# Reshaping a nanobody interface on a DUF2922 protein

The surface covered by this nanobody lay on a DUF2922 domain-containing protein from Bacillaceae. It comprised a helical stretch, a short piece of strand and nearby loops, and it mixed hydrophobic side chains with polar and charged ones.

Target sequence: MENVLELYFLTEEGKTAKLSIDNPKMPVDQEAVRQAMDIIIESKVFLTKSGFYVSKEEAQLVETAKTEYSFM

Starting nanobody: EVQLVESGGGLVQPGRSLTLSCAASGFTVSTAAMGWYRQAPGKQRELVALIFKALQIYADSVKGRFTISRDNAKNSIYLQMNSLRPEDTALYYCAKLAGSRGYDPLSYYNYWGQGTQVTVSS

The two are predicted to dock like this:
Amino acid sequence: MENVLELYFLTEEGKTAKLSIDNPKMPVDQEAVRQAMDIIIESKVFLTKSGFYVSKEEAQLVETAKTEYSFM
Amino acid sequence: EVQLVESGGGLVQPGRSLTLSCAASGFTVSTAAMGWYRQAPGKQRELVALIFKALQIYADSVKGRFTISRDNAKNSIYLQMNSLRPEDTALYYCAKLAGSRGYDPLSYYNYWGQGTQVTVSS
Repeated sequence: MENVLELYFLTEEGKTAKLSIDNPKMPVDQEAVRQAMDIIIESKVFLTKSGFYVSKEEAQLVETAKTEYSFM
Repeated sequence: EVQLVESGGGLVQPGRSLTLSCAASGFTVSTAAMGWYRQAPGKQRELVALIFKALQIYADSVKGRFTISRDNAKNSIYLQMNSLRPEDTALYYCAKLAGSRGYDPLSYYNYWGQGTQVTVSS
């Protein structure tokens, strides 16, 4: 099973931007995620083509299960 | 007083590895948001990696090659840089990042070290 924590932000120009964290430490601490997103916004750590991040939209944990069917 | 002292930079050949260290004083790294930034000549300073609690976040250009870590006993953070490329050449800064939820006055500002130079020659 692969896990991706997806963080969605609104940018200065009003577009949605996504940051992805591959295989986050489980279980996901929701308060730590909220705090990290606030830090990212306030510290202005990412500049995108549509500007800096200005607000949080959501965070999603995307779990992917893959079943391989082998044809020998 | 907040102090951040980077070390471990140097000249290396492409494909090699370096480990950067940042010793912090004046605050506890375990409760802070810490990051590594870099600035190449003529370019804006950019985030390389951020660590906060159990979260590690990387710039797309370094994902899979660089790893940020923290040693709370030594009050330090590290950047393991593998598979170095000429475009990784930059002055690397350790940073304590401002947070929107800090009750601590130290959380109102970003704090920077002096930087350590990493040069990857082709």

All structures and effects described here were predicted by computation, not measured. Residues are numbered sequentially along each chain, without an antibody numbering scheme, and belong to the binder unless labelled as the target's.

In the starting design, which served as the first lead, A33 of CDR1, F52 of CDR2 and L97 of CDR3 converged on target I39. Framework residues Y37 and L47 rested against target V45, with L47 also reaching target F46, and K63 hydrogen-bonded to the backbone of target S20.

## A54→D/R101→H/G102→S

A54 in CDR2 lay against target K25. In CDR3, R101 sat near the like-charged target R34, and G102 had no consistent partner. With these substitutions, predicted affinity stayed about the same, and the starting design remained the current lead. D54 formed a salt bridge with target K25, while H101 and S102 made no lasting contact. The cost of desolvating aspartate may have offset the improved charge pairing.

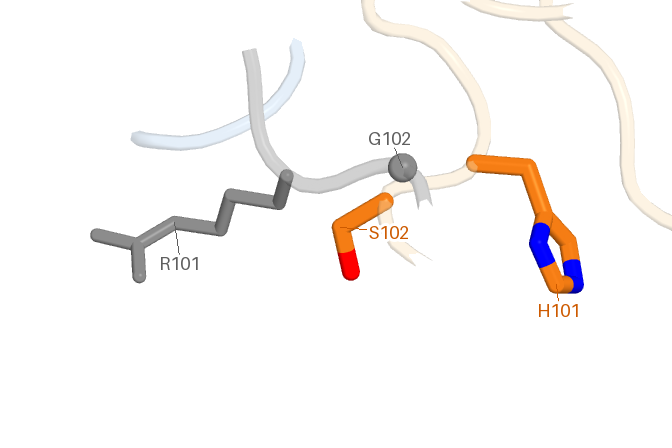
R101→H/G102→S, with the old binder laid onto the new pose, old side chains in gray and new in orange; target residues, blue in other close-ups, are too distant to appear. Here and below, any dashes link polar atoms that lie close in one sampled model; the text counts only contacts that most of the models share.

## K53→Y/R101→K

K53 in CDR2 touched target A32 and hydrogen-bonded to target Q35, while R101 lay near target R34. The modelled complex was less tight than that of the current lead. No reliable binding geometry emerged, but tyrosine may have fitted poorly, and lysine would have preserved any repulsion at position 101.

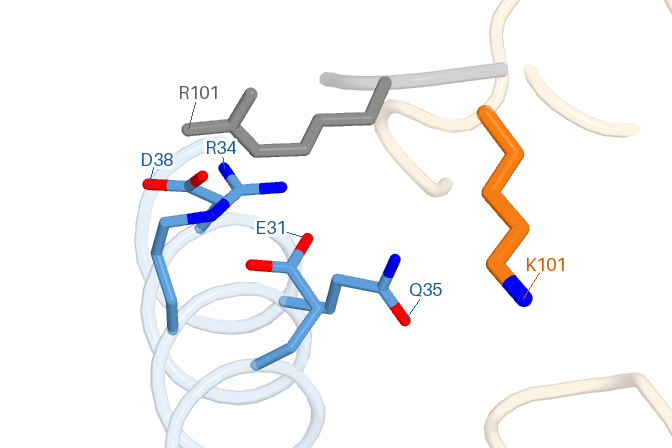
R101→K beside target E31, R34, Q35 and D38.

## F52→H/K53→N/L97→Y

F52 covered target Q35, A36 and I39, K53 met target A32 and Q35, and L97 bridged target I39 and V45. Carrying these substitutions, the binder was predicted to attach far less firmly. Its placement was uncertain, though adding polar groups on two sides of target I39 plausibly disrupted hydrophobic packing.

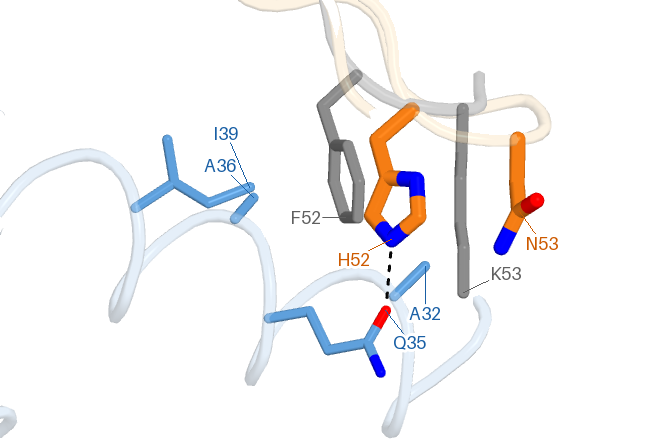
F52→H/K53→N with target A32, Q35, A36 and I39.

## A54→R/I57→T/S100→D

A54 touched target K25, and I57 in CDR2 nestled against target I21 and F46. S100 in CDR3 hydrogen-bonded to target D38 and, through its backbone, to target E42. In this variant, the computed interaction was greatly weakened. No dependable structure resulted, but each change suggested a mismatch: arginine beside lysine, a hydroxyl in a hydrophobic patch, and aspartate among acidic residues.

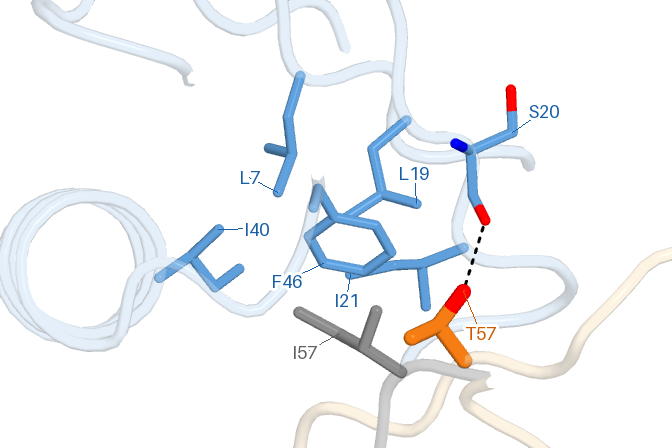
I57→T among target residues including L19, I21, I40 and F46.

## L55→E/R101→Q

L55 in CDR2 leaned on target V33, and R101 neighbored target R34. The main finding was a large loss of predicted binding. The new contacts could not be established. Since glutamine would have removed a repulsion, a carboxylate in the nonpolar surroundings of position 55 seemed the likelier cause.

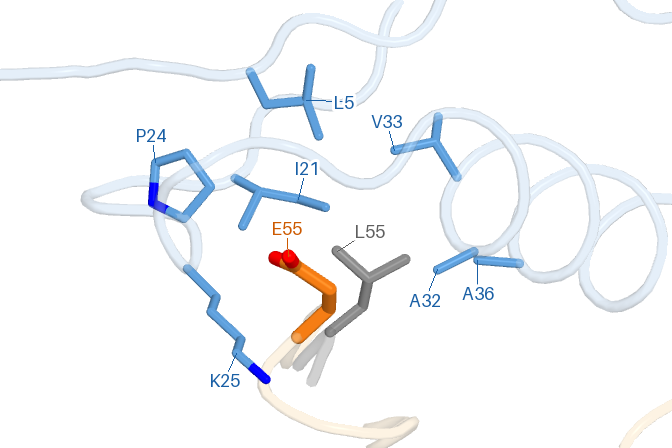
L55→E near target I21, K25, A32, V33 and A36.

## L50→V/R101→Y

L50 in CDR2 only grazed target I40, while R101 lay close to target R34. After both substitutions, expected affinity fell. The binder had no well-defined position, leaving it unclear whether the shorter valine or the bulky tyrosine was responsible.

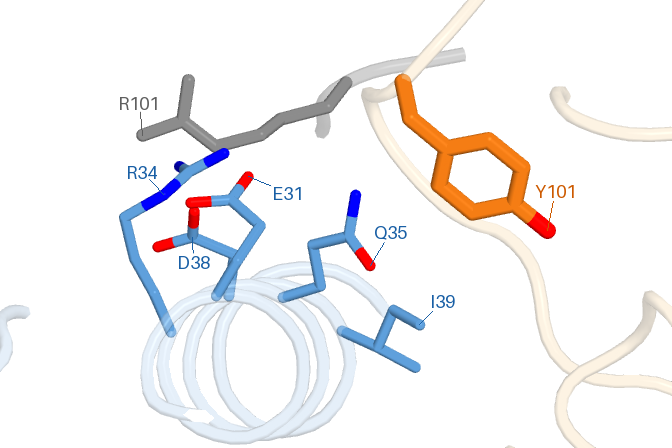
R101→Y near target R34, Q35, D38 and I39.

## G99→N/S100→P/R101→H

Along CDR3, G99 skimmed target I39 and E42, S100 hydrogen-bonded to target D38 and E42, and R101 sat near target R34. The variant was predicted to form a tighter complex than the current lead, and it took that place with all three substitutions.

N99 now packed against target I39, and P100 against target D38, I39 and E42. H101 met target Q35 and hydrogen-bonded to target D38, although K53 lost its hydrogen bond to target Q35. Histidine at 101 had found no partner in the earlier variant, so its context apparently mattered. Replacing flexible glycine and introducing rigid proline may have held the loop against the helix.

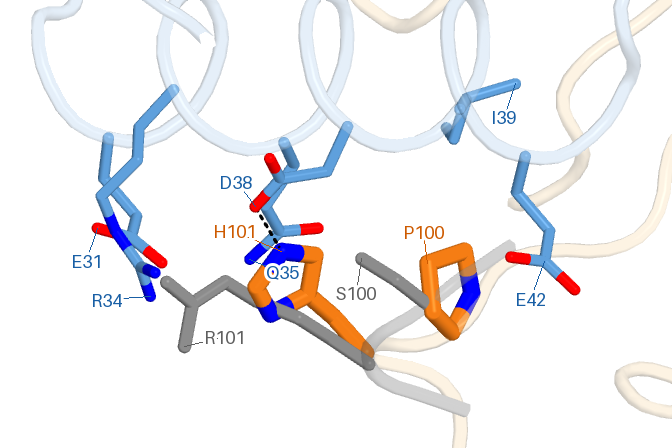
S100→P/R101→H beside target R34, Q35, D38, I39 and E42.

## F52→P/A98→G

In the new lead, F52 spanned target A32, Q35, A36 and I39, and A98 in CDR3 brushed target I39. With this pair, the binder was expected to hold on much less firmly. It could not be placed reliably. Proline removed a broad aromatic surface, and either substitution could have altered its loop's backbone.

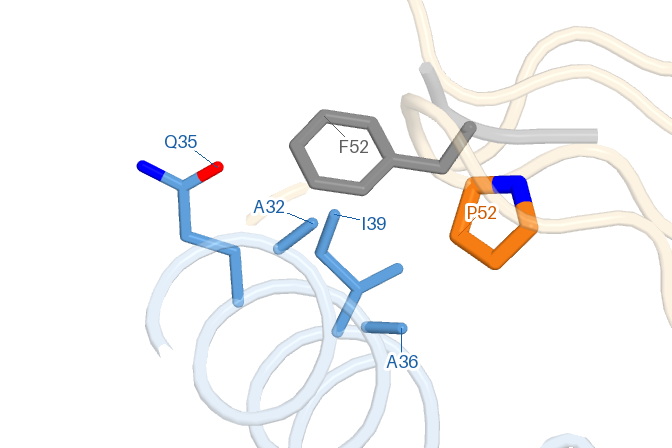
F52→P with target A32, Q35, A36 and I39.

## A98→P/H101→G/Y103→S

A98 lightly touched target I39, H101 engaged target Q35 and D38, and Y103 in CDR3 had no regular target contact. The predicted interaction was severely weakened. Although the geometry was unresolved, glycine could not supply histidine's side-chain hydrogen bond, and the other changes may have reshaped CDR3.

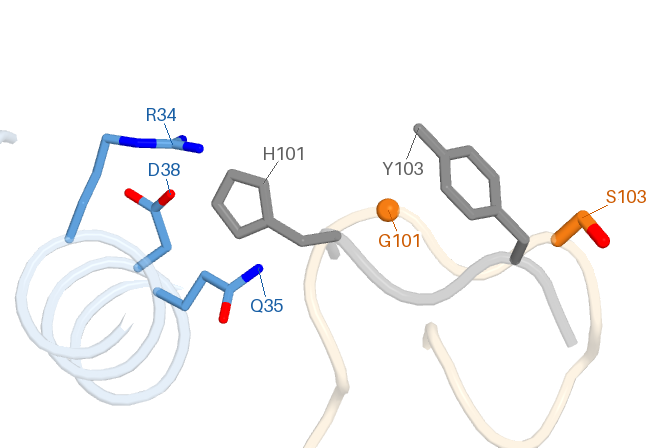
H101→G/Y103→S with target R34, Q35 and D38.

## Q56→T/N99→Y/H101→G

Q56 in CDR2 grazed target I21, N99 rested on target I39, and H101 engaged target Q35 and D38. The net effect was weaker computed binding. T56 and Y99 kept their predecessors' contacts, whereas G101 lost them. This pointed to the missing histidine, for which a restored hydrogen bond from K53 to target Q35 apparently did not compensate.

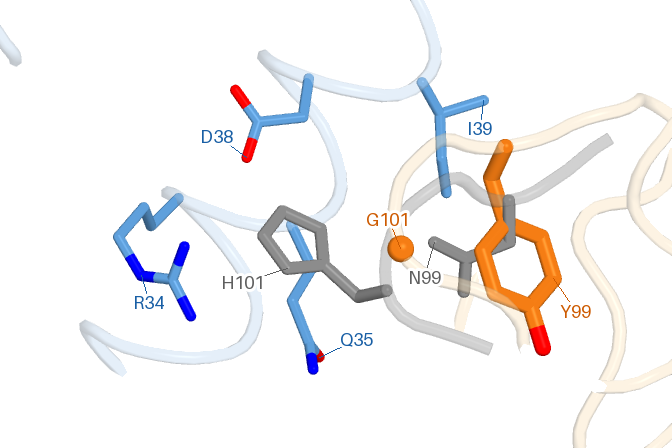
N99→Y/H101→G with target R34, Q35, D38 and I39.

## A98→I/N99→W

A98 made slight contact with target I39, and N99 lay more fully against it. When both were enlarged, predicted affinity dropped sharply. No trustworthy arrangement was found, but a β-branched residue next to a large indole may have crowded the loop.

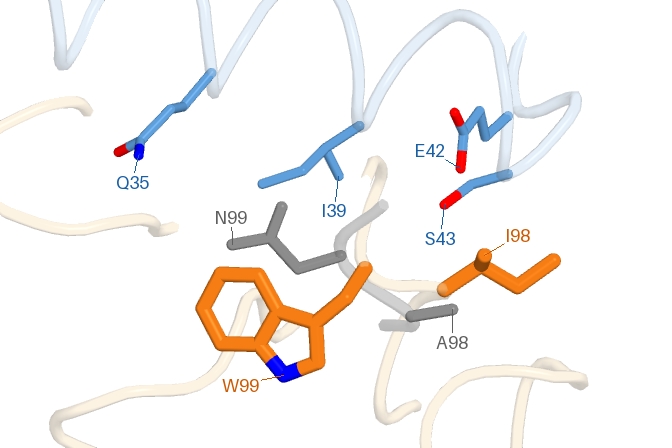
A98→I/N99→W with target Q35, I39, E42 and S43.

## A33→M/F52→K

A33 touched target I39, which F52 also covered along with target A32, Q35 and A36. The modelled complex was far less tight than that of the current lead. The binder shifted: M33 took over target Q35, A36 and I39, while K52 touched target A32 and hydrogen-bonded to target Q35. Y37, K53 and K63 lost their respective contacts with target V45, A32 and S20. Bulk at 33 and charge at 52 may together have displaced the wider interface.

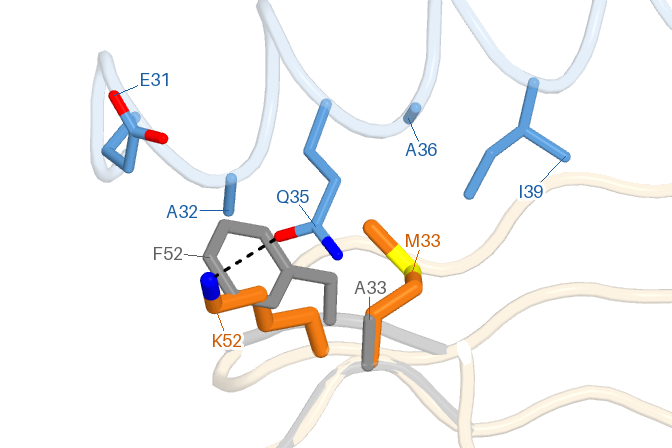
A33→M/F52→K near target A32, Q35, A36 and I39, with the old binder laid onto the new pose.

## Q56→M/L97→Q/N99→W

Q56 just reached target I21, while L97 and N99 both pressed on target I39. Bearing these changes, the binder was predicted to attach much more weakly. Its contacts were uncertain. Polar glutamine probably suited the isoleucine less well than leucine had, and tryptophan at 99 had again accompanied a large loss.

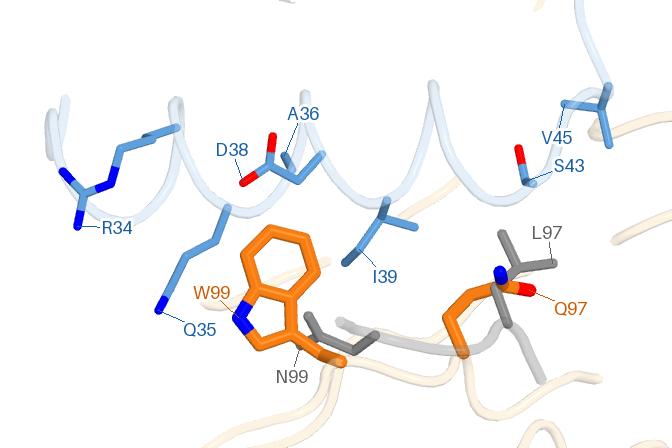
L97→Q/N99→W among target residues including Q35, D38, I39 and V45.

## L55→I/P100→L

L55 contacted target A32 and V33, and P100 lay across target D38, I39 and E42. In this variant, the modelled interaction was weakened. I55 additionally reached target A36, but L100 retained only target E42, through packing and a backbone hydrogen bond. Losing proline's shape or rigidity may have outweighed the added CDR2 contact.

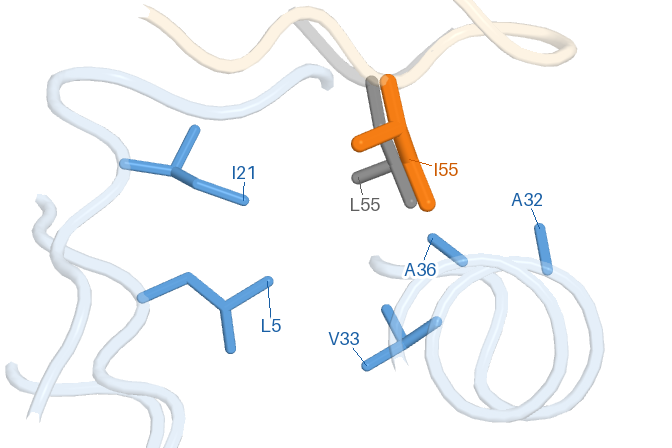
L55→I with target L5, I21, A32, V33 and A36.

## A33→D/P100→N

A33 sat against target I39, and P100 against target D38, I39 and E42. The essential result was much weaker predicted binding. D33 remained on target I39, probably an unfavorable place for a charge, while N100 engaged only target E42. CDR2 also lost contacts with target K25, A32 and Q35, suggesting that the disturbance spread.

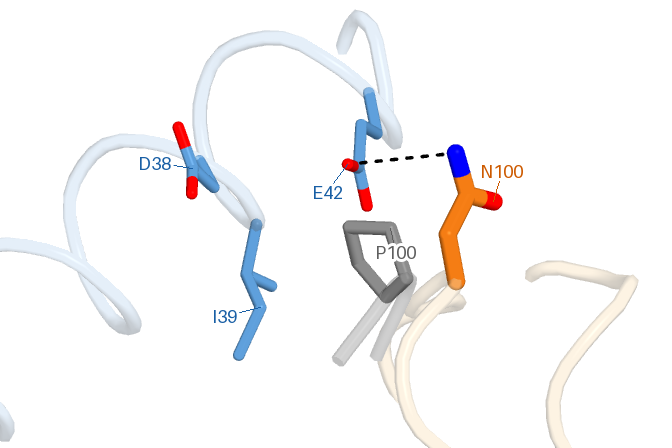
P100→N with target D38, I39 and E42.

## L55→V/A98→L/N110→E

L55 contacted target A32 and V33, A98 brushed target I39, and N110 in CDR3 had no consistent partner. With these substitutions, predicted affinity increased, and the variant became the current lead.

V55 added target A36 to the existing contacts, L98 packed against target E42, and I57 gained target I40. E110 only skimmed target S43. Compact valine may have let CDR2 settle closer, while leucine extended the reach of CDR3 without isoleucine's branching next to the backbone. Their individual contributions could not be separated.

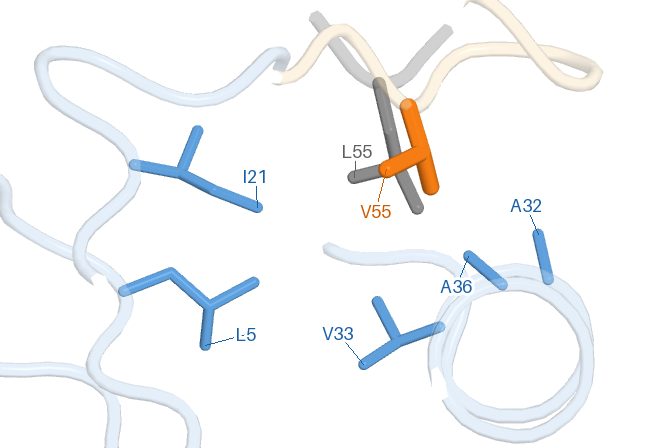
L55→V with target L5, I21, A32, V33 and A36.

## N99→G/P100→Y/H101→E

In this lead, N99 touched target I39, P100 target E42, and H101 target Q35 and D38. The variant's complex was computed to be far looser. No credible placement emerged, but glutamate could have repelled target D38, and the other two changes probably freed the loop's backbone.

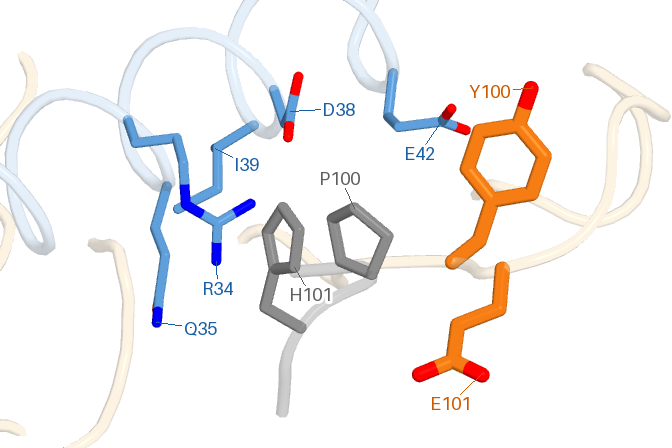
P100→Y/H101→E laid onto the earlier design's pose, beside target R34, Q35, D38, I39 and E42.

## V55→L/H101→L

V55 met target A32, V33 and A36, while H101 touched target Q35 and hydrogen-bonded to target D38. Carrying both leucines, the binder was expected to attach less firmly. L101 preserved the packing but not the hydrogen bond. L55 lost target A36, F52 lost target A32, and I57 lost target I40. These changes were consistent with a benefit from both histidine's polarity and valine's small size.

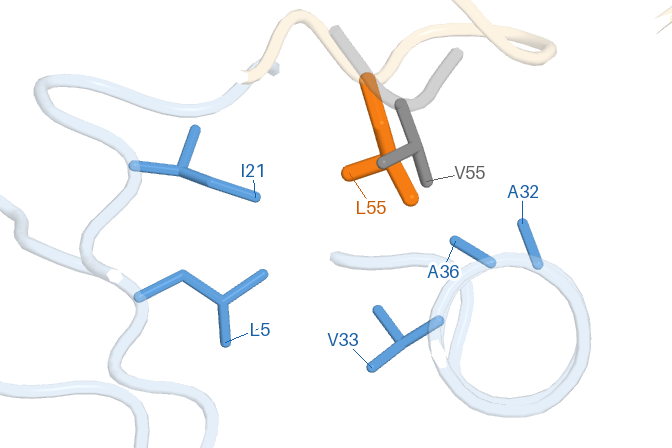
V55→L with target L5, I21, A32, V33 and A36.

## Q56→T/I57→V

Q56 grazed target I21, and I57 lay against target L19, I21 and I40. In this variant, the predicted interaction was strengthened, and both substitutions passed into the current lead. T56 still made only slight contact with target I21, while V57 kept target L19 and I21 and exchanged target I40 for F46. The smaller hydrophobic side chain may have fitted better, but the contacts alone did not explain the gain.

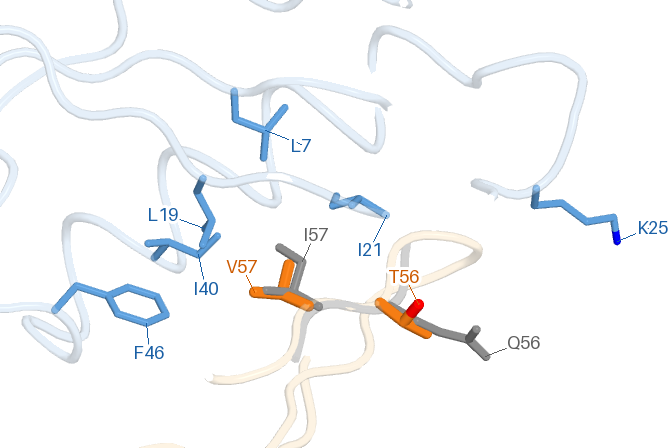
Q56→T/I57→V among target residues including L19, I21, I40 and F46.

## The final design and what the target favors

The best design combined L55→V/Q56→T/I57→V/A98→L/G99→N/S100→P/R101→H/N110→E. Its predicted binding was far better than that of the starting nanobody, although confidence in the modelled interface was moderate.

Final nanobody: EVQLVESGGGLVQPGRSLTLSCAASGFTVSTAAMGWYRQAPGKQRELVALIFKAVTVYADSVKGRFTISRDNAKNSIYLQMNSLRPEDTALYYCAKLLNPHGYDPLSYYEYWGQGTQVTVSS

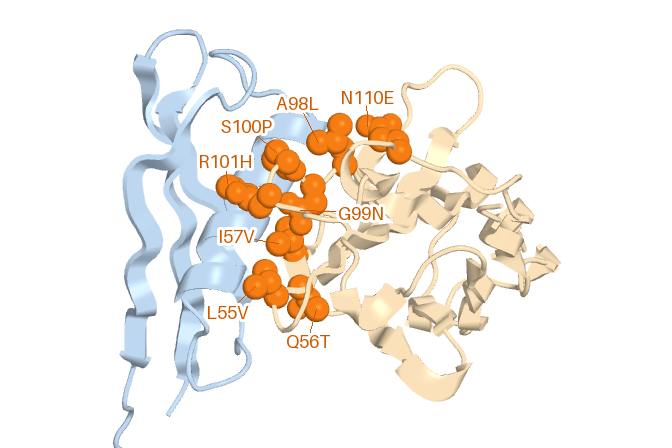
The final complex, with the target in pale blue, the binder in pale orange and side chains that differ from the start as orange spheres.

Because every variant carried several substitutions, preferences at single positions remain inferences. The predictions favored a largely nonpolar enclosure for target I39, built from small A33, aromatic F52 and aliphatic L97, with Y37 and L47 covering the neighboring loop at target V45 and F46. They also favored compact hydrophobic side chains in CDR2, with valine at 55 against target A32, V33 and A36, and valine at 57 against target L19, I21 and F46. In CDR3, the preferred arrangement had leucine at 98 beside target E42, asparagine and proline at 99 and 100 along the helix, and histidine at 101 hydrogen-bonding to target D38.

The predictions disfavored combinations that put charged or polar groups at 33, 52, 55, 57 or 97, large aromatics at 99, or acidic residues at 100 or 101 near target D38 and E42. Once P100 and H101 were in place, every variant that replaced either was predicted to bind more weakly.